# Refining a minibinder against a carrier domain-containing protein

A methionine near the start of a short helix marks this site on the target, a carrier domain-containing protein. Flanked in sequence by a lysine and an arginine, its flexible, nonpolar side chain touches both helices of a 66-residue minibinder.

Target sequence: MERNEVLEQLQGIFRSVLNEPELQLNFDMSTNDIDNWDSITNMTIISEIESRYGIHFKMRDIIKSKNVGDMCDVIIRNS

Starting binder sequence: SLHLHAIRVMARRVSRAAVELGDTVANGEGSDREVREEADLLAHFTGFLTMLIDQQIERRANGVPD

Predicted structure:
């Protein structure tokens, strides 16, 4: 699965969970860039990713994921 | 209910995280720093679960449907 394909799928998840239908996601975005993306909504986003892809984010994956690009890389590595 | 489901999901994540930490320690794969980071995250997950439970208690006291 290509990194850009994963990014587009994550955009749908972020838009839905954050209730931001116009959000345009890029690889460099972090919690500092999106107001509604906090520790609570991050766990919801991660759970939706796990359900969509049938994968599990280990604690190390969560700690080490600093931005959207890192999340994409976890998905690709475990898919 | 969606709120009770969120509590159940988070409780399962706490349980899995505790197992993951135990494996890290038992296998000797983590430095002391990495073990502390995982323990801190586990504590955060537990605090988040407590907050969800507190919210559910408040919702029931206020008559909010599950």
């Amino acid at each position: 699965m290509e990194r850009n394909e994963v990014l587009e799928q994550l955009q749908g998840i972020f838009r839905s969970v954050l209730n931001e239908p116009e959000l345009q996601l890029n690889f460099d975005m972090s919690t500092n860039d999106i107001d509604n993306w906090d520790s609570i909504t991050n766990m919801t986003i991660i759970s939706e990713i796990e359900s969509r892809y049938g994968i599990h984010f280990k604690m190390r994956d969560i700690i080490k994921s600093k931005n959207v690009g890192d999340m994409c890389d976890v998905i690709i590595r475990n898919s | 209910s969606l709120h009770l489901h969120a509590i159940r999901v988070m409780a399962r994540r706490v349980s899995r995280a505790a197992v993951e930490l135990g494996d890290t320690v038992a296998n000797g794969e983590g430095s002391d720093r990495e073990v502390r980071e995982e323990a801190d995250l586990l504590a955060h997950f537990t605090g988040f679960l407590t907050m969800l439970i507190d919210q559910q208690i408040e919702r029931r006291a206020n008559g909010v449907p599950d």

All structures and changes in binding described here come from computer prediction, not from experiment.

The starting binder surrounds this residue, target Met59, with Ala17 and Glu20 from its first helix and Glu38, Leu41 and Phe45 from its second. Each substitution is made in the working design, the best binder so far.

## Alanine 17 to phenylalanine

Changing alanine 17 to phenylalanine is predicted to be harmless but no help, so alanine stays. Its methyl group rests against target Met59. The variant cannot be placed reliably on the target, leaving the ring's contacts unknown.

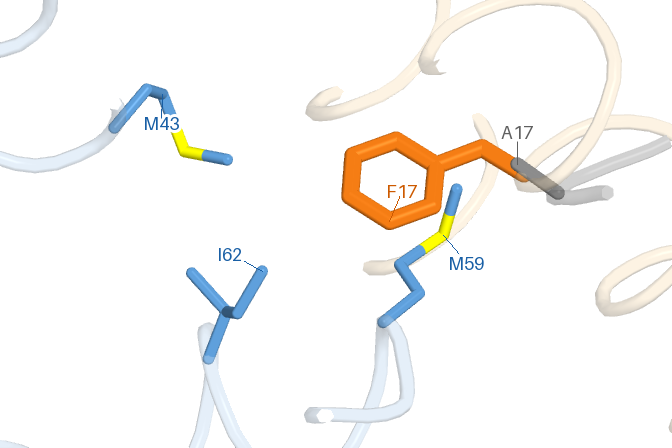
Alanine 17 to phenylalanine, with the old side chain gray, the new one orange, and target Met43, Met59 and Ile62 blue. Each close-up shows one of several predicted models, with close polar atoms joined by dashes; the discussion ignores those that don't recur across predictions.

## Phenylalanine 48 to tyrosine

The prediction for phenylalanine 48 to tyrosine is harmful. Phe48, which is retained, lies against target Ile40 and Met43. No dependable arrangement emerges for tyrosine, but its hydroxyl may be costly to bury among these nonpolar neighbours.

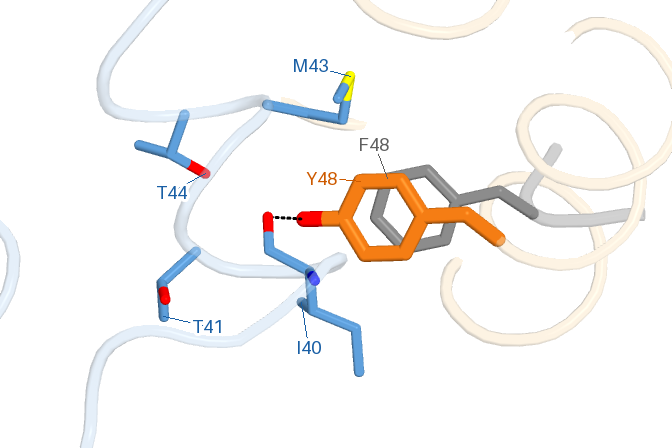
Phenylalanine 48 to tyrosine, beside target Ile40, Thr41, Met43 and Thr44.

## Glutamate 20 to lysine

Turning glutamate 20 to lysine is predicted to be harmful, and the design is set aside. Glu20 touches target Lys58 and hydrogen-bonds to His56 and the Met59 backbone. Lysine's placement is uncertain, though its side chain cannot accept hydrogen bonds and might repel Lys58.

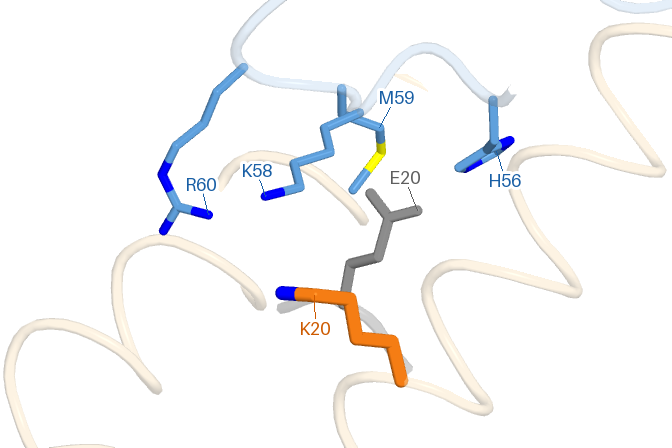
Glutamate 20 to lysine, with target His56, Lys58, Met59 and Arg60.

## Leucine 41 to lysine

Leucine 41 to lysine is expected to do harm, so leucine remains. It nestles among target Met59, Ile62 and Ile63. A charge probably suits this oily patch poorly, although the modelled complex is too uncertain to show it.

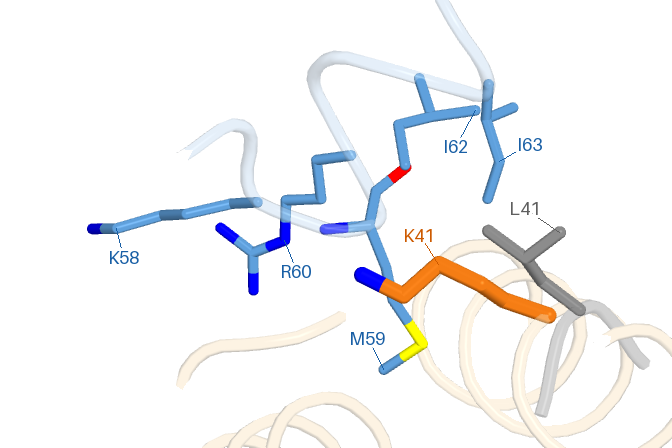
Leucine 41 to lysine, overlaid on the earlier design's pose near target Met59, Ile62 and Ile63.

## Glutamate 20 to serine

A design changing glutamate 20 to serine is dropped, as the substitution is predicted to be harmful. Serine may be too short to reach glutamate's partners, target His56 and the Met59 backbone, but no trustworthy structure confirms this. Both replacements here remove the carboxylate, suggesting that it matters.

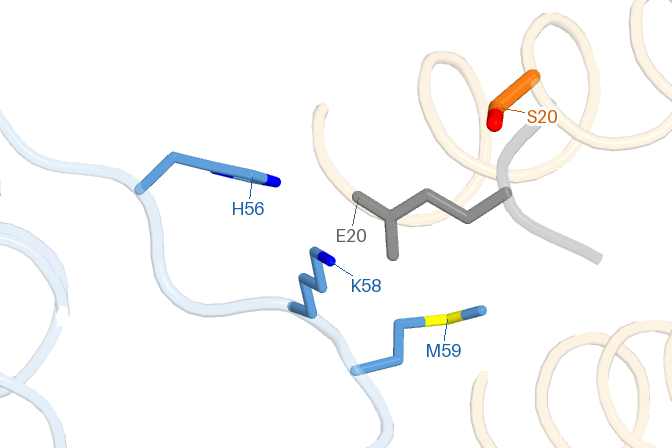
Glutamate 20 to serine, alongside target His56, Lys58 and Met59.

## Glutamate 38 to lysine

Switching glutamate 38 to lysine is computed to be harmful, leaving the starting sequence as the working design. Glu38 contacts target Met59 and forms a salt bridge with Arg60. The variant's geometry is unresolved, but bringing like charges together is a plausible cost.

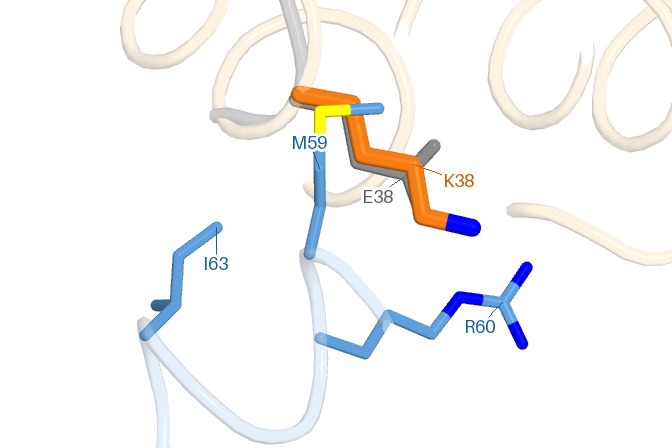
Glutamate 38 to lysine, superimposed on the earlier design's pose with target Met59, Arg60 and Ile63.

## Arginine 13 to phenylalanine

Arginine 13 to phenylalanine is predicted to be very helpful and enters the working design. On the first helix, Arg13 leans on target Met43 and forms a salt bridge with Glu50. Phe13 instead meets Met43, Met59 and Ile62, suggesting that covering this nonpolar surface is worth more than a charge pair at this position.

The binder also shifts. Its Val9 reaches target Met43 and Ser47, and its Arg16 takes over the salt bridge with Glu50, while its Glu20 loses hold of His56, Lys58 and Met59. The gain may therefore reflect the whole rearrangement.

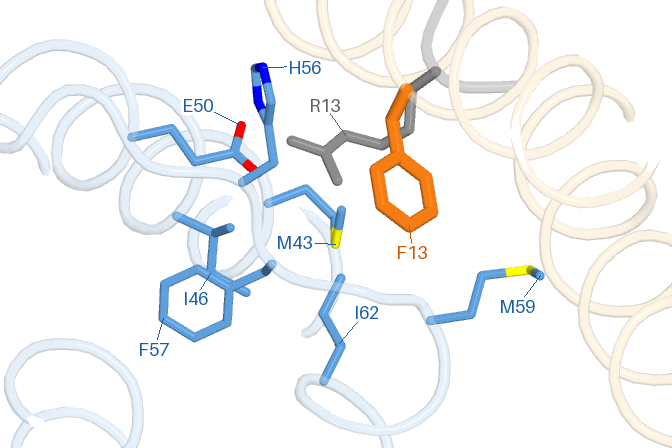
Arginine 13 to phenylalanine, among target residues including Met43, Glu50, Met59 and Ile62.

## Leucine 41 to aspartate

Harm is predicted from changing leucine 41 to aspartate, which is not kept. In the shifted working design, Leu41 touches target Met59 and Arg60. Aspartate touches Met59 and Ile63 and makes a salt bridge with Arg60, which presumably fails to repay the cost of stripping water from a charge.

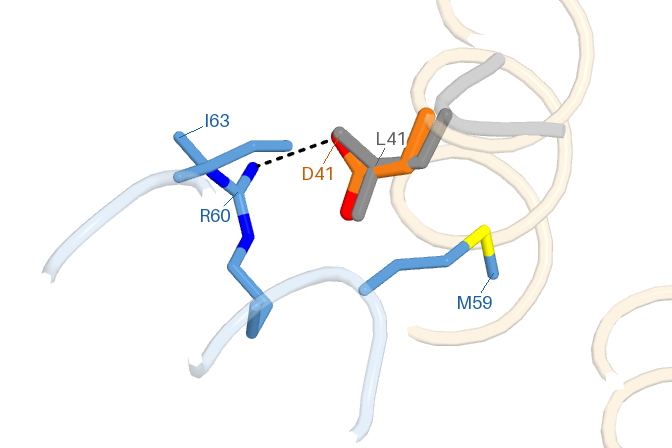
Leucine 41 to aspartate, near target Met59, Arg60 and Ile63.

## Leucine 41 to phenylalanine

Leucine 41 to phenylalanine is also predicted to be harmful. The ring keeps target Met59 and exchanges Arg60 for Ile62 and Ile63. Binder Met10 gains target Ile40, and binder Glu20 regains Lys58 and the Met59 backbone, but the binder's Phe13, Leu42 and Phe45 all lose Met59. Leucine stays, apparently offering nonpolar surface without disruptive bulk.

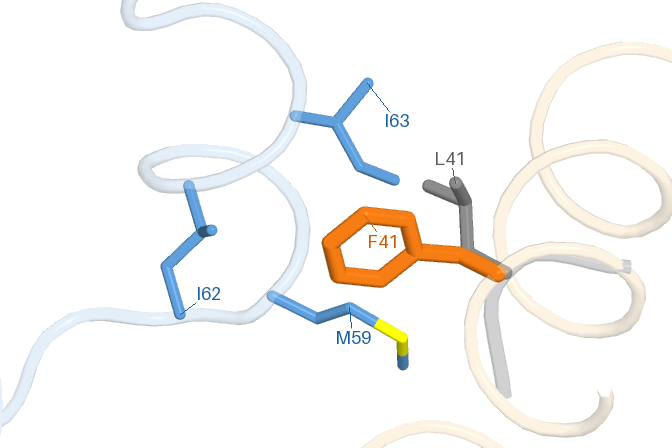
Leucine 41 to phenylalanine, with the old binder overlaid on the new pose beside target Met59, Ile62 and Ile63.

## Phenylalanine 45 to leucine

Predicted to be helpful, phenylalanine 45 to leucine joins the working design. The ring had settled against target Met59, Ile62 and Ile63, whereas leucine contacts Met43. Binder Phe13 now reaches target Ile46 and Glu50, and binder Met10 reaches Ile40.

The smaller side chain may let the first helix seat better. That seems to outweigh losing the hydrogen bond from binder Arg16 to target His56, along with the contacts of binder Leu41 with Arg60 and binder Leu42 with Met59.

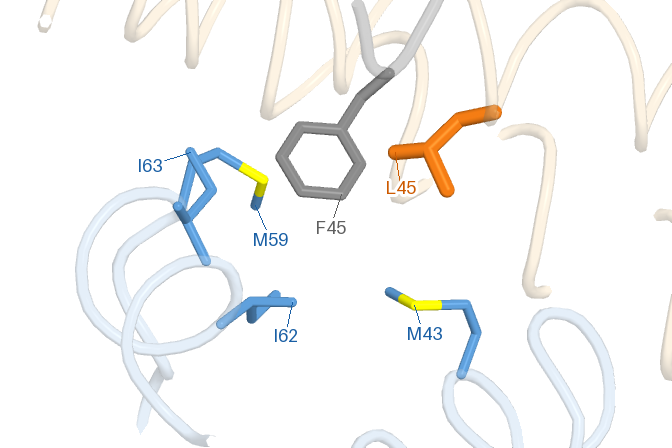
Phenylalanine 45 to leucine, with target Met43, Met59, Ile62 and Ile63.

## Glutamate 34 to tyrosine

Changing glutamate 34 to tyrosine is predicted to be very harmful, so glutamate is retained. On the second helix, Glu34 lies against target Arg60 and makes a backbone hydrogen bond to it. Tyrosine preserves only the packing. Losing that bond and a negative charge near arginine may explain the penalty.

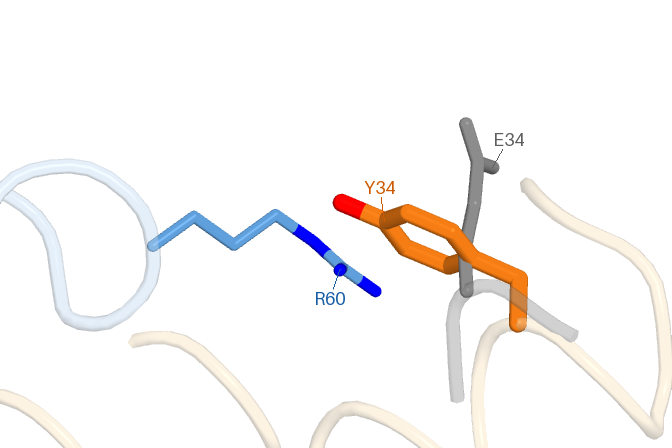
Glutamate 34 to tyrosine beside target Arg60, with the old binder superimposed on the new pose.

## Methionine 10 to leucine

Methionine 10 to leucine is computed to be harmless, without earning a place in the working design. Methionine spans target Ile40 and Met43, while leucine touches only Met43. The reach to Ile40 appears dispensable.

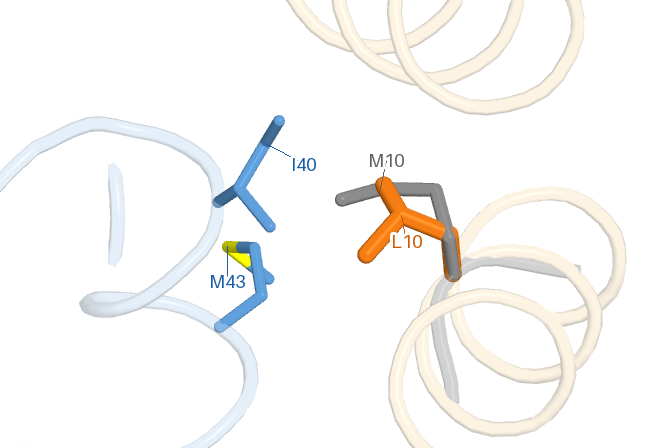
Methionine 10 to leucine, next to target Ile40 and Met43.

## Valine 9 to isoleucine

The predicted effect of valine 9 to isoleucine is neutral, and valine stays. Isoleucine keeps target Met43 and Ser47 and adds Thr44, while binder Glu37 picks up target Ile63. Extra contacts do not necessarily make a better design.

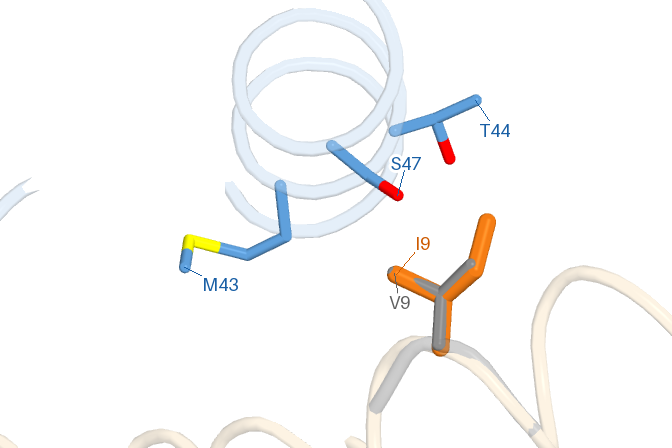
Valine 9 to isoleucine, with target Met43, Thr44 and Ser47.

## Glutamate 38 to glutamine

Glutamate 38 to glutamine is expected to be harmless, and the working design is unchanged. By now Glu38 only grazes target Arg60 and Ile63, and glutamine just brushes Ile63. Binder Glu37 gains Ile63 as binder Glu34 loses its packing against Arg60. Neutralizing a loosely engaged charge plausibly costs less than the earlier reversal within a salt bridge.

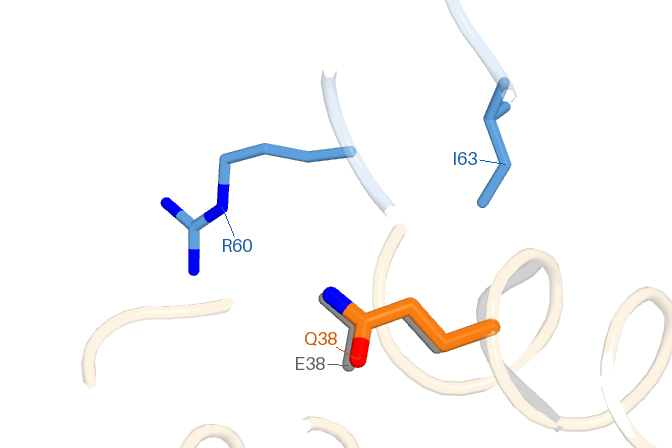
Glutamate 38 to glutamine, near target Arg60 and Ile63.

## Alanine 17 to phenylalanine

In this working design, alanine 17 to phenylalanine is predicted to be helpful and is carried forward. Alanine touches only target Met59, while the ring covers Met59 and Ile62, taking both over from binder Phe13. Binder Glu38 also gains Met59, and binder Leu41 gains Ile62.

The same substitution made no clear difference in the starting design. The intervening changes at positions 13 and 45 may have made room for the ring, though neither is tested alone with it.

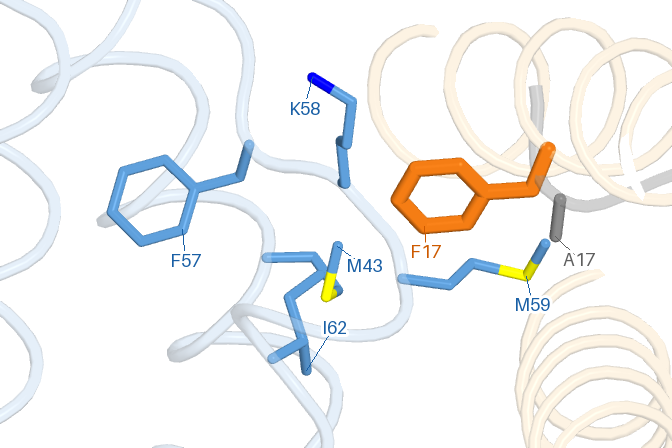
Alanine 17 to phenylalanine, among target Met43, Phe57, Lys58, Met59 and Ile62.

## Phenylalanine 48 to isoleucine

Phenylalanine 48 to isoleucine comes out as harmless in the prediction and is not adopted. The ring contacts target Ser39 and Ile40. Isoleucine keeps only Ile40, which binder Leu52 no longer touches. Taken with the earlier tyrosine design, this suggests that nonpolar character matters more here than aromaticity.

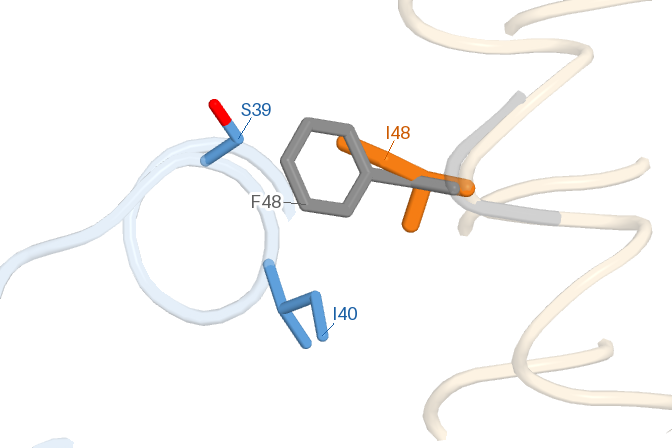
Phenylalanine 48 to isoleucine, beside target Ser39 and Ile40.

## What the predictions favor

The best design combines arginine 13 to phenylalanine, phenylalanine 45 to leucine and alanine 17 to phenylalanine. Its predicted binding is far better than the start's, and its interface is modelled with confidence.

Final binder sequence: SLHLHAIRVMARFVSRFAVELGDTVANGEGSDREVREEADLLAHLTGFLTMLIDQQIERRANGVPD

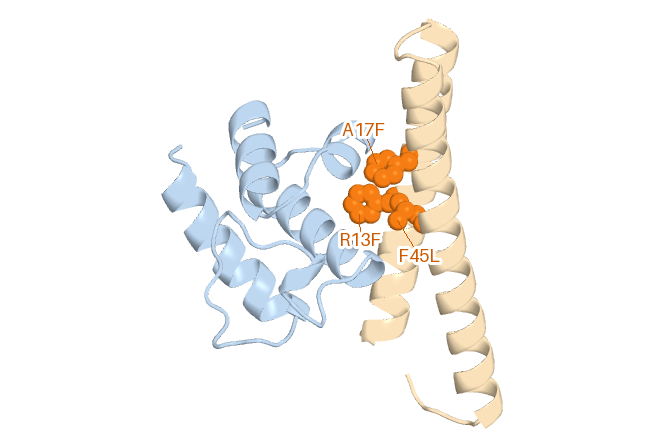
The final complex, with the target pale blue, the binder pale orange and the side chains that differ from the start as orange spheres.

The predictions favor a nonpolar centre, with binder Phe13 over target Met43 and Ile46, and binder Phe17 over Met59 and Ile62. On the second helix they prefer leucine to phenylalanine at both 41 and 45. Position 48 suits a nonpolar side chain against target Ile40, while positions 9 and 10 tolerate similar nonpolar replacements.

Around this centre they favor complementary polar groups. Binder Arg16 pairs with target Glu50, binder Glu20 hydrogen-bonds to the Met59 backbone, and the binder's Glu34, Glu37 and Glu38 gather around target Arg60. The changes to avoid, each judged in the design where it was tried, are a charge or ring at 41, tyrosine at 34 or 48, lysine at 38, and loss of the carboxylate at 20.